# Designing a minibinder against a Brevundimonas recombinase family protein

How can a small protein cover a greasy surface while also accommodating the charges around it? This site on a recombinase family protein from Brevundimonas poses that problem. Its helices present alanine, valine and leucine side chains alongside glutamates and arginines.

Target sequence: MSDKKPKRACIYAYTAQTCSPEVDKQVLACRAVALANDFAIEKTEIDGGRSGPNMIGRDGLARVLQAAEAGEFDTLIIKSLDRLGRDANVSASILVRLQMYRIQLVTADAGVISLEDAAVRMVEGAGALQRQARQ

Starting binder: MSVPDEIFELFDKKIEEKDYSFALFLFKILFYLVHGLAPDDEEAYEINKKNLKELEYMAENGIDYKGKLIEYKNKLKEYYEKIVN

Predicted complex (target, then binder):
């Protein structure tokens, strides 16, 4: 019984920019990571980067979290940690839910990262930027 | 109820469940949320960061950290309540 089952991955991409190819580039980078690691891509969700009058909100993220709660995947792939958001409360809430649902976090730029390390890095980065901005 | 308040409550629940690794994860989240509210207080940040580093060392080396985890969470919560009032 040494067979390794493939991780079931969800890709999430986000940009605040309208009419931007940035999310397409994020999806491509995340797919390359999935291929390199033999992840089975079960779902891809995108927020932002679209033109039109209704370009706000993070309905894609809500679907990601619903799918995670339902056990539809076990691995979340994002381009970088800041794709979870810039608001510390929002980011913290997401990380707590990922931990609760036992979701592995993978970033395209750094690879597998523990949710504990992600929390510390996001929090330390925000604090350092605020101190830097005041100087 | 604020996000830090919700996470403090979840911490206590995880301690009751004896899920100390999840509680340690929640302490890390709380550490930064709380200090983000008062970024100028470098002294408090360094004290609580030192406490966090001690907990991480204990966890990495198989040292029983549950007493220190609860103690340091209580100190962090006292600090949080001071800065939000």
């Amino acid at each position: 019984m040494s067979d390794k089952k493939p991780k079931r991955a969800c890709i999430y991409a986000y940009t605040a920019q309208t009419c931007s190819p940035e999310v397409d580039k994020q999806v491509l980078a995340c797919r390359a990571v999935a291929l390199a690691n033999d992840f089975a891509i079960e779902k891809t969700e995108i927020d932002g980067g679209r033109s039109g009058p209704n370009m706000i909100g993070r309905d894609g993220l809500a679907r990601v979290l619903q799918a995670a709660e339902a056990g539809e995947f076990d691995t979340l792939i994002i381009k970088s940690l800041d794709r979870l958001g810039r608001d510390a409360n929002v980011s913290a809430s997401i990380l707590v839910r990922l931990q609760m649902y036992r979701i592995q976090l993978v970033t395209a730029d750094a690879g597998v990262i523990s949710l504990e390390d992600a929390a510390v890095r996001m929090v330390e980065g925000a604090g350092a930027l605020q101190r830097q901005a005041r100087q | 109820m604020s996000v830090p308040d919700e996470i403090f409550e979840l911490f206590d629940k995880k301690i009751e469940e004896k899920d100390y690794s999840f509680a340690l994860f929640l302490f890390k989240i709380l550490f930064y949320l709380v200090h983000g509210l008062a970024p100028d207080d470098e002294e408090a940040y360094e004290i609580n960061k030192k406490n966090l580093k001690e907990l991480e060392y204990m966890a990495e080396n198989g040292i029983d950290y549950k007493g220190k985890l609860i103690e340091y969470k209580n100190k962090l919560k006292e600090y949080y309540e001071k800065i939000v009032n």

All structures and binding effects here are computed, and only experiments could confirm them. Each candidate adds substitutions to the running best, initially the starting binder, and is compared with it. The binder has 85 residues, so every higher residue number belongs to the target.

## The binder's second helix and its surroundings

Q: Binder Leu33 rests on target Ala88 and Ala92, and binder Tyr45 lies against Arg131. What do L33W and Y45L do?

A: The candidate is predicted to bind far worse, with no reliable docked arrangement. Tryptophan may be too bulky for the space beside the alanines, though Y45L could also contribute.

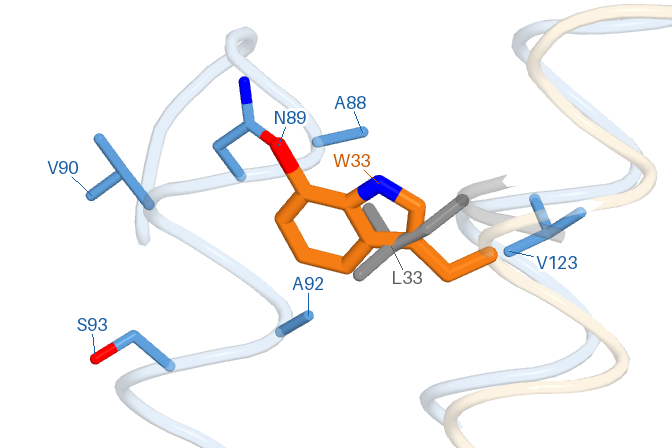
L33W near target Ala88, Ala92 and Val123, with the old side chain gray, the new one orange and target residues blue. Only one of the repeated predictions is pictured each time, with dashes for its possible hydrogen bonds; only those that persist from model to model count as bonds in the text.

Q: Binder Asp5 has no stable target contact, while Tyr32 lies against Met122, Val123, Glu124 and Ala126. How do D5E and Y32R fare?

A: The pair is predicted to be advantageous and becomes the running best. Arg32 packs against Val120, Val123 and Glu124 and forms a salt bridge with Glu124, while Leu33 gains contact with Val123. Glu5 makes no lasting contact, so the likelier cause is arginine, whose hydrocarbon stem ends in a positive charge.

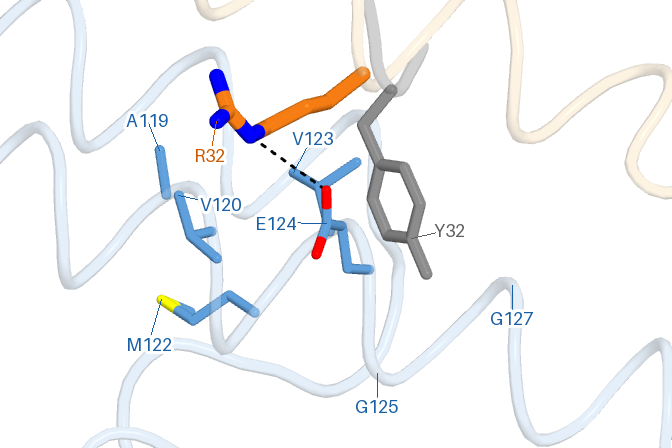
Y32R beside target Val120, Val123 and Glu124.

Q: Binder Lys28 forms a salt bridge with Glu116, and Leu33 touches Ala88, Ala92 and Val123. What follows from K28M and L33H?

A: Predicted binding is much worse, and the binder's placement becomes uncertain. Methionine cannot form the salt bridge, and histidine brings a polar ring to a nonpolar spot. Either could be responsible.

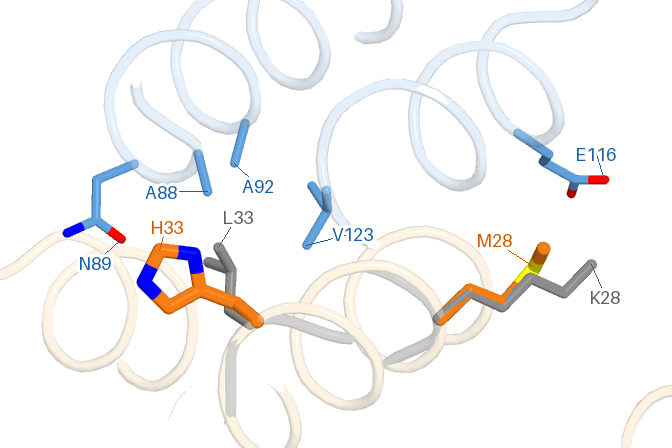
L33H and K28M near target Ala88, Ala92, Glu116 and Val123, with the variant overlaid on the earlier design's pose.

Q: Binder Phe25 covers Val96, Gln99, Leu115 and Glu116, while Gly36 grazes Gln130. What happens with F25K and G36H?

A: They are predicted to be severely damaging, and no trustworthy complex emerges. Lysine probably cannot replace the ring's broad nonpolar surface, and histidine may crowd a place where glycine needs little room.

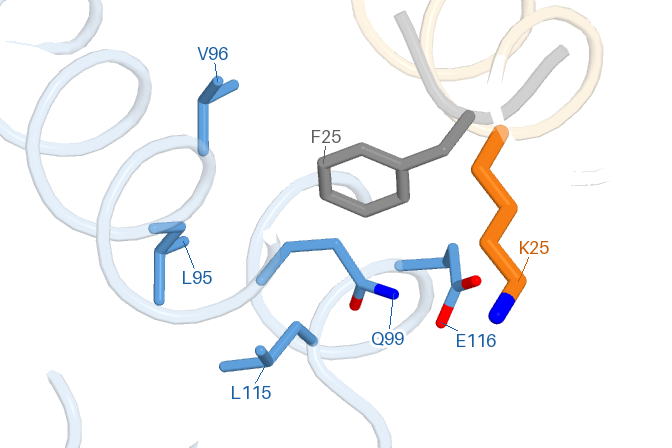
F25K among target Val96, Gln99, Leu115 and Glu116.

## The binder's amino terminus and position 32

Q: Binder Val3 touches Asn89, and Arg32 pairs with Glu124. What is the effect of V3R and R32I?

A: This candidate is predicted to bind far worse. Arg3 finds no steady partner, and Ile32 touches Ala119 and Val123 but not Glu124. The Lys28 salt bridge and Pro39's backbone hydrogen bond to Arg131 also disappear, suggesting a wider loosening.

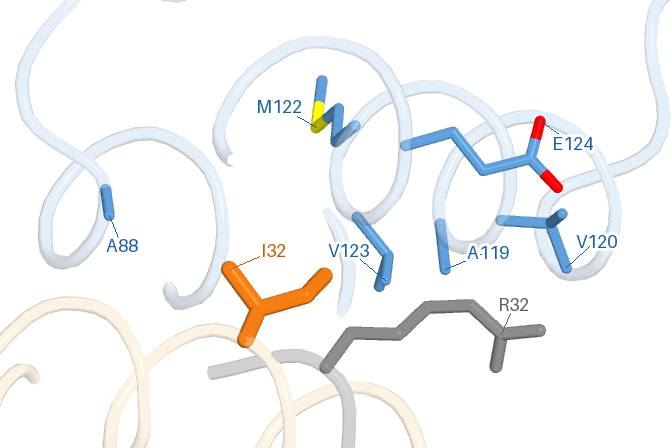
R32I near target Ala119, Val123 and Glu124.

Q: Binder Pro4 only brushes Asn89. What if P4I accompanies R32I, the replacement of Glu124's partner?

A: A large loss of binding is again predicted. Ile4 has no stable contact, and Ile32 packs against Ala119, Met122 and Val123. Both candidates share R32I, suggesting that nonpolar packing does not make up for the salt bridge.

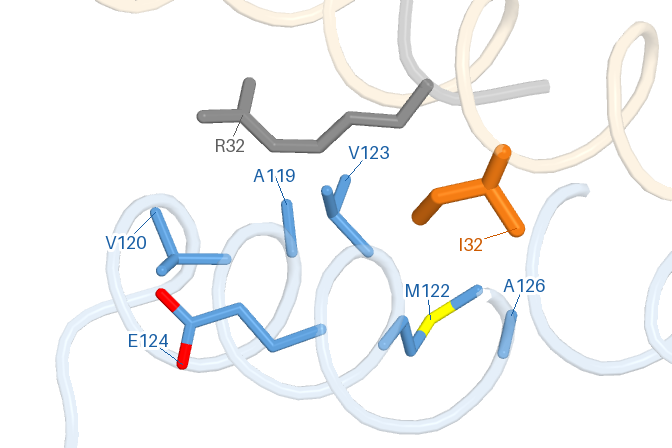
R32I beside target Ala119, Met122, Val123 and Glu124.

## The patch around target Val96

Q: Binder Phe25 and Leu26 both lie against Val96. How does the design respond to F25Q and L26V?

A: It is predicted to bind much worse, with no dependable binding position. Glutamine is polar and valine is shorter than leucine, so both plausibly leave this patch less well covered.

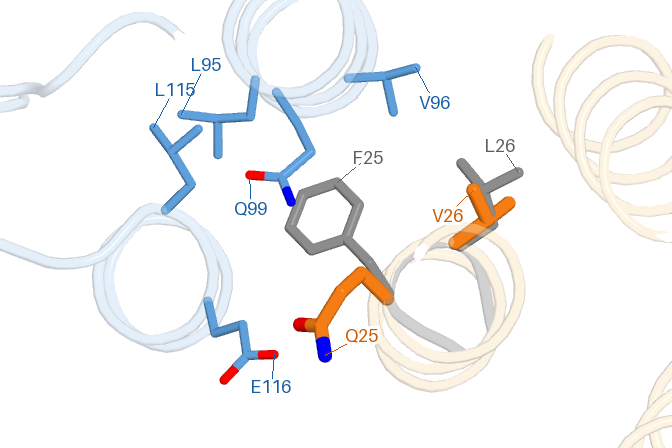
F25Q and L26V near target Leu95, Val96 and Leu115, with the variant overlaid on the earlier design's pose.

Q: Binder Phe25 spans Val96 and Leu115, and Asp40 forms a salt bridge with Arg134. What comes of F25H and D40S?

A: Heavy damage to binding is predicted, and the docking is unresolved. Histidine keeps a ring, but a smaller, more polar one that may suit the patch poorly. Serine also removes a charge, so the causes cannot be separated.

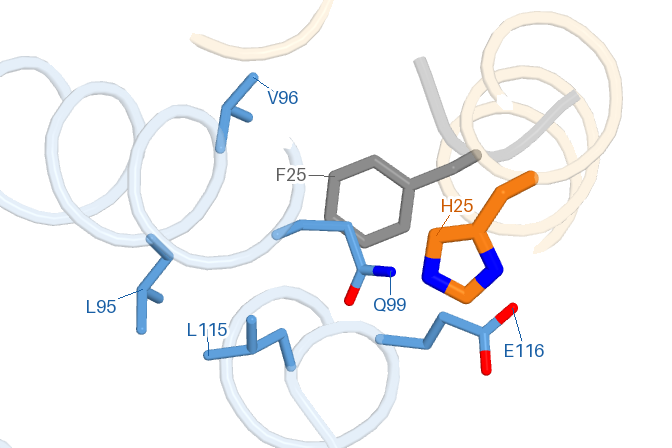
F25H among target Val96, Gln99, Leu115 and Glu116.

## The rim and the helical face

Q: Neither Lys18, in a binder loop, nor Glu42, in its third helix, steadily touches the target. What do K18G and E42D do?

A: The candidate is predicted to bind better and becomes the running best. Gly18 still has no steady contact, Asp42 just grazes Arg131, and Phe25 now reaches Leu95. These small changes do not clearly explain the gain.

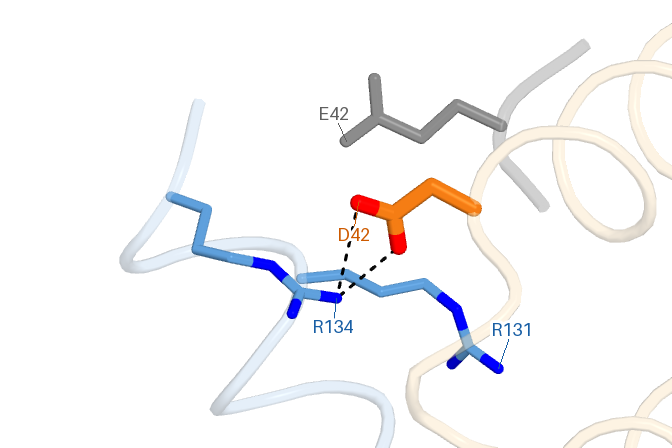
E42D near target Arg131 and Arg134.

Q: Binder Pro4 skims Asn89, while Arg32 touches Val120 and Val123 and pairs with Glu124. How do P4M and R32Y fare?

A: Restoring tyrosine alongside P4M is predicted to be very damaging. Met4 still only skims Asn89. Tyr32 touches both valines but forms no salt bridge, and Phe25, Ile29 and Leu33 each lose some packing. This supports the inference that arginine drove the earlier gain at this position.

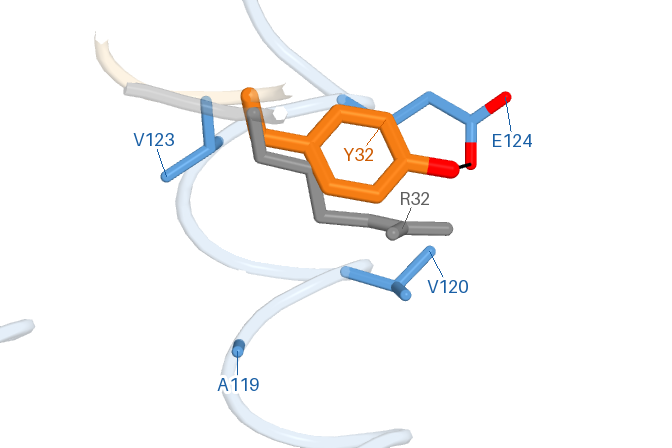
R32Y beside target Val120, Val123 and Glu124.

Q: Binder Phe25 covers the patch from Leu95 to Glu116, and Tyr45 now hydrogen-bonds to Glu124. What about F25E and Y45E?

A: Far worse binding is predicted, with no credible placement. Each substitution puts an acid near a target glutamate, so repulsion may compound the loss of the rings.

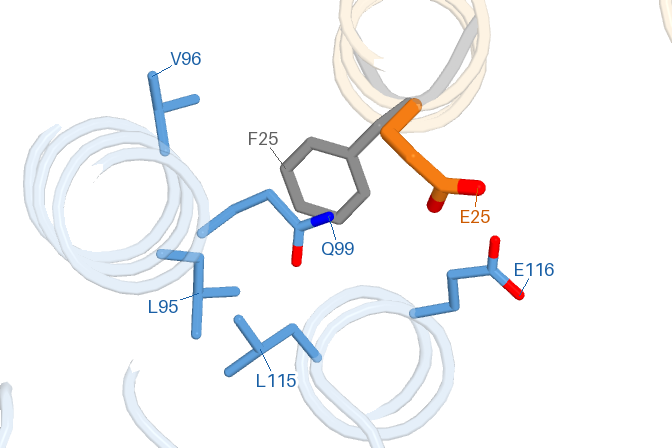
F25E near target Leu95, Val96, Leu115 and Glu116, with the variant overlaid on the earlier design's pose.

Q: Binder Arg32 and Tyr45 both engage Glu124, by a salt bridge and a hydrogen bond. What follows from R32E and Y45F?

A: The candidate is predicted to bind worse. Glu32 packs against Ala119, Val120 and Val123, while Phe45, lacking the hydroxyl, has no steady contact. Losing both links to Glu124 is the likely cost. The contacts do not explain why this charge reversal does less harm than the candidates with neutral residues at position 32.

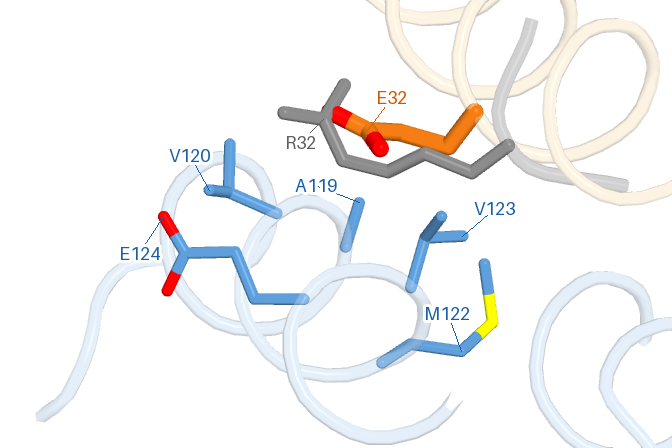
R32E beside target Ala119, Val120, Val123 and Glu124.

Q: Binder Ile7 lightly touches Ala92 and Val96, and Arg32 pairs with Glu124. What is the effect of I7L and R32K?

A: Together they are predicted to be strongly damaging. Leu7 packs against Val96, but Lys32 touches only Val123 and forms no salt bridge. Positive charge alone seems insufficient, and arginine's reach and broad hydrogen-bonding tip may matter, though I7L could contribute to the loss.

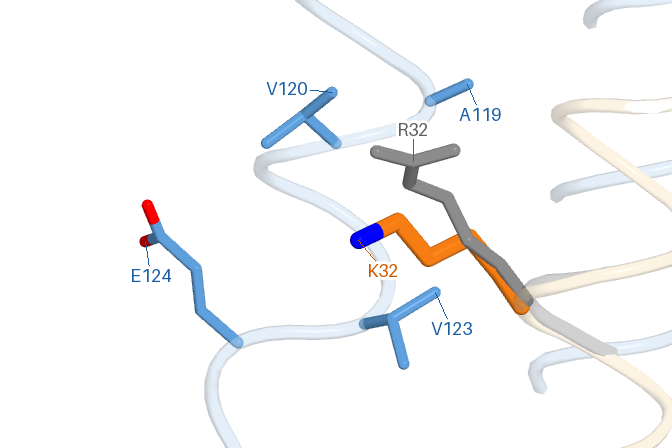
R32K near target Val120, Val123 and Glu124.

Q: Binder Phe25 covers Leu95, Val96 and Leu115, while Leu33 meets Ala88, Ala92 and Val123. How do F25V and L33F fare?

A: The design is predicted to bind far worse, and its position on the target is uncertain. Both residues remain hydrophobic, so shape probably matters: valine may underfill one site, or phenylalanine overfill the other.

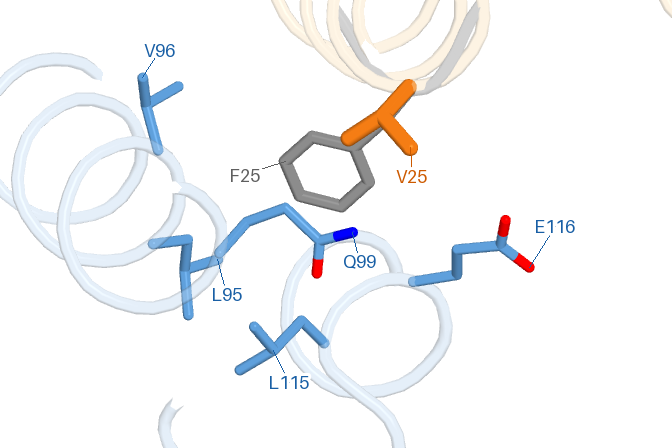
F25V near target Leu95, Val96 and Leu115, with the variant overlaid on the earlier design's pose.

## The edges near target Asn89 and Arg131

Q: Binder Pro4 brushes Asn89, and Tyr45 hydrogen-bonds to Glu124. What happens with P4W and Y45F?

A: Predicted binding is much worse. Trp4 packs against Asn89 and hydrogen-bonds to it, but Phe45 has no lasting contact. Phe25 loses Leu95, Ile29 loses Ala92, and binder Glu56 approaches the like-charged Glu116. The new edge contact may come at the expense of the central fit.

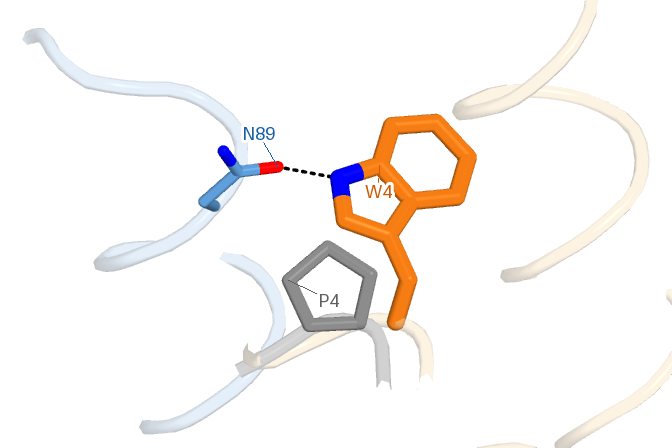
P4W beside target Asn89.

Q: Binder Val3 touches Asn89, while Ala38, in a loop, has no steady target contact. What do V3I and A38Y do?

A: They are predicted to be advantageous and are carried forward. Ile3 keeps the Asn89 contact, and Tyr38 makes a backbone hydrogen bond to Arg131. Gly36 gains a backbone-to-backbone hydrogen bond with Ala128, and Ile29 and Leu33 add packing, although Asp40 loses its salt bridge with Arg134. A better-seated loop may explain the gain, but neither substitution is tested alone.

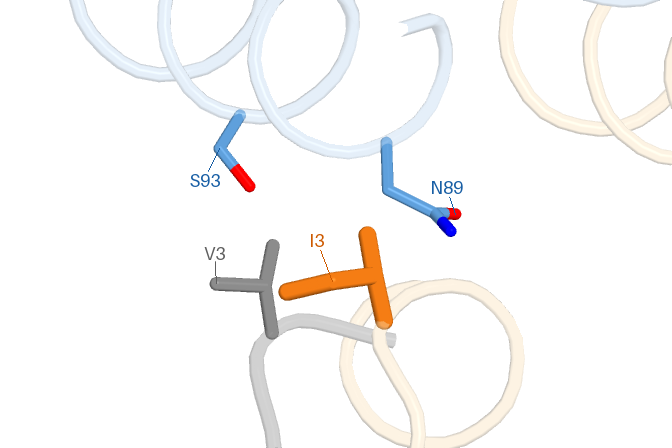
V3I near target Asn89 and Ser93.

## What the target wants from a binder

The best design overall carries V3I, D5E, K18G, Y32R, A38Y and E42D. It is predicted to bind far better than the starting binder, with a confidently modelled interface.

Final binder: MSIPEEIFELFDKKIEEGDYSFALFLFKILFRLVHGLYPDDDEAYEINKKNLKELEYMAENGIDYKGKLIEYKNKLKEYYEKIVN

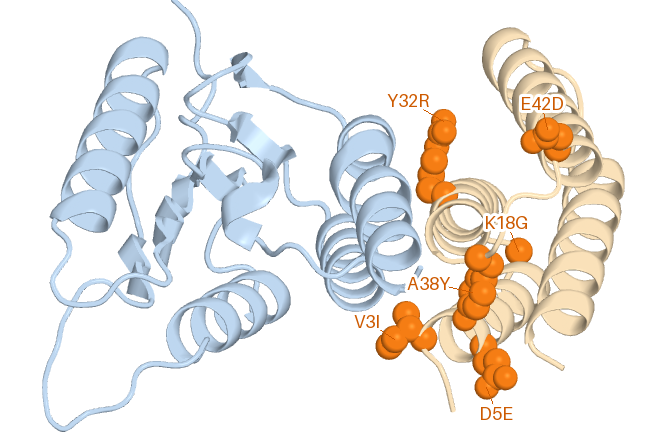
The whole final complex, with the target pale blue, the binder pale orange and side chains that differ from the start as orange spheres.

The predictions favor a hydrophobic face on the binder's second helix. Phe22 meets Gln99 and Met100, while Phe25, Leu26 and Ile29 gather around Val96. Position 25 appears to need a large nonpolar ring, and position 33 a leucine-sized aliphatic side chain against Ala88, Ala92 and Val123.

Beside that face, the predictions favor Lys28 pairing with Glu116 and, more clearly, Arg32 pairing with Glu124. At the edges, binder Ile3 touches Asn89, residues 36 to 38 make backbone hydrogen bonds to Ala128, Arg131 and Arg134, and Asp40 now pairs with Arg131.

Because substitutions come in pairs, individual preferences remain inferences. With that caution, the predictions argue against smaller or polar residues at position 25, rings at position 33, replacing Pro4 or Tyr45, and exchanging Arg32, even for lysine.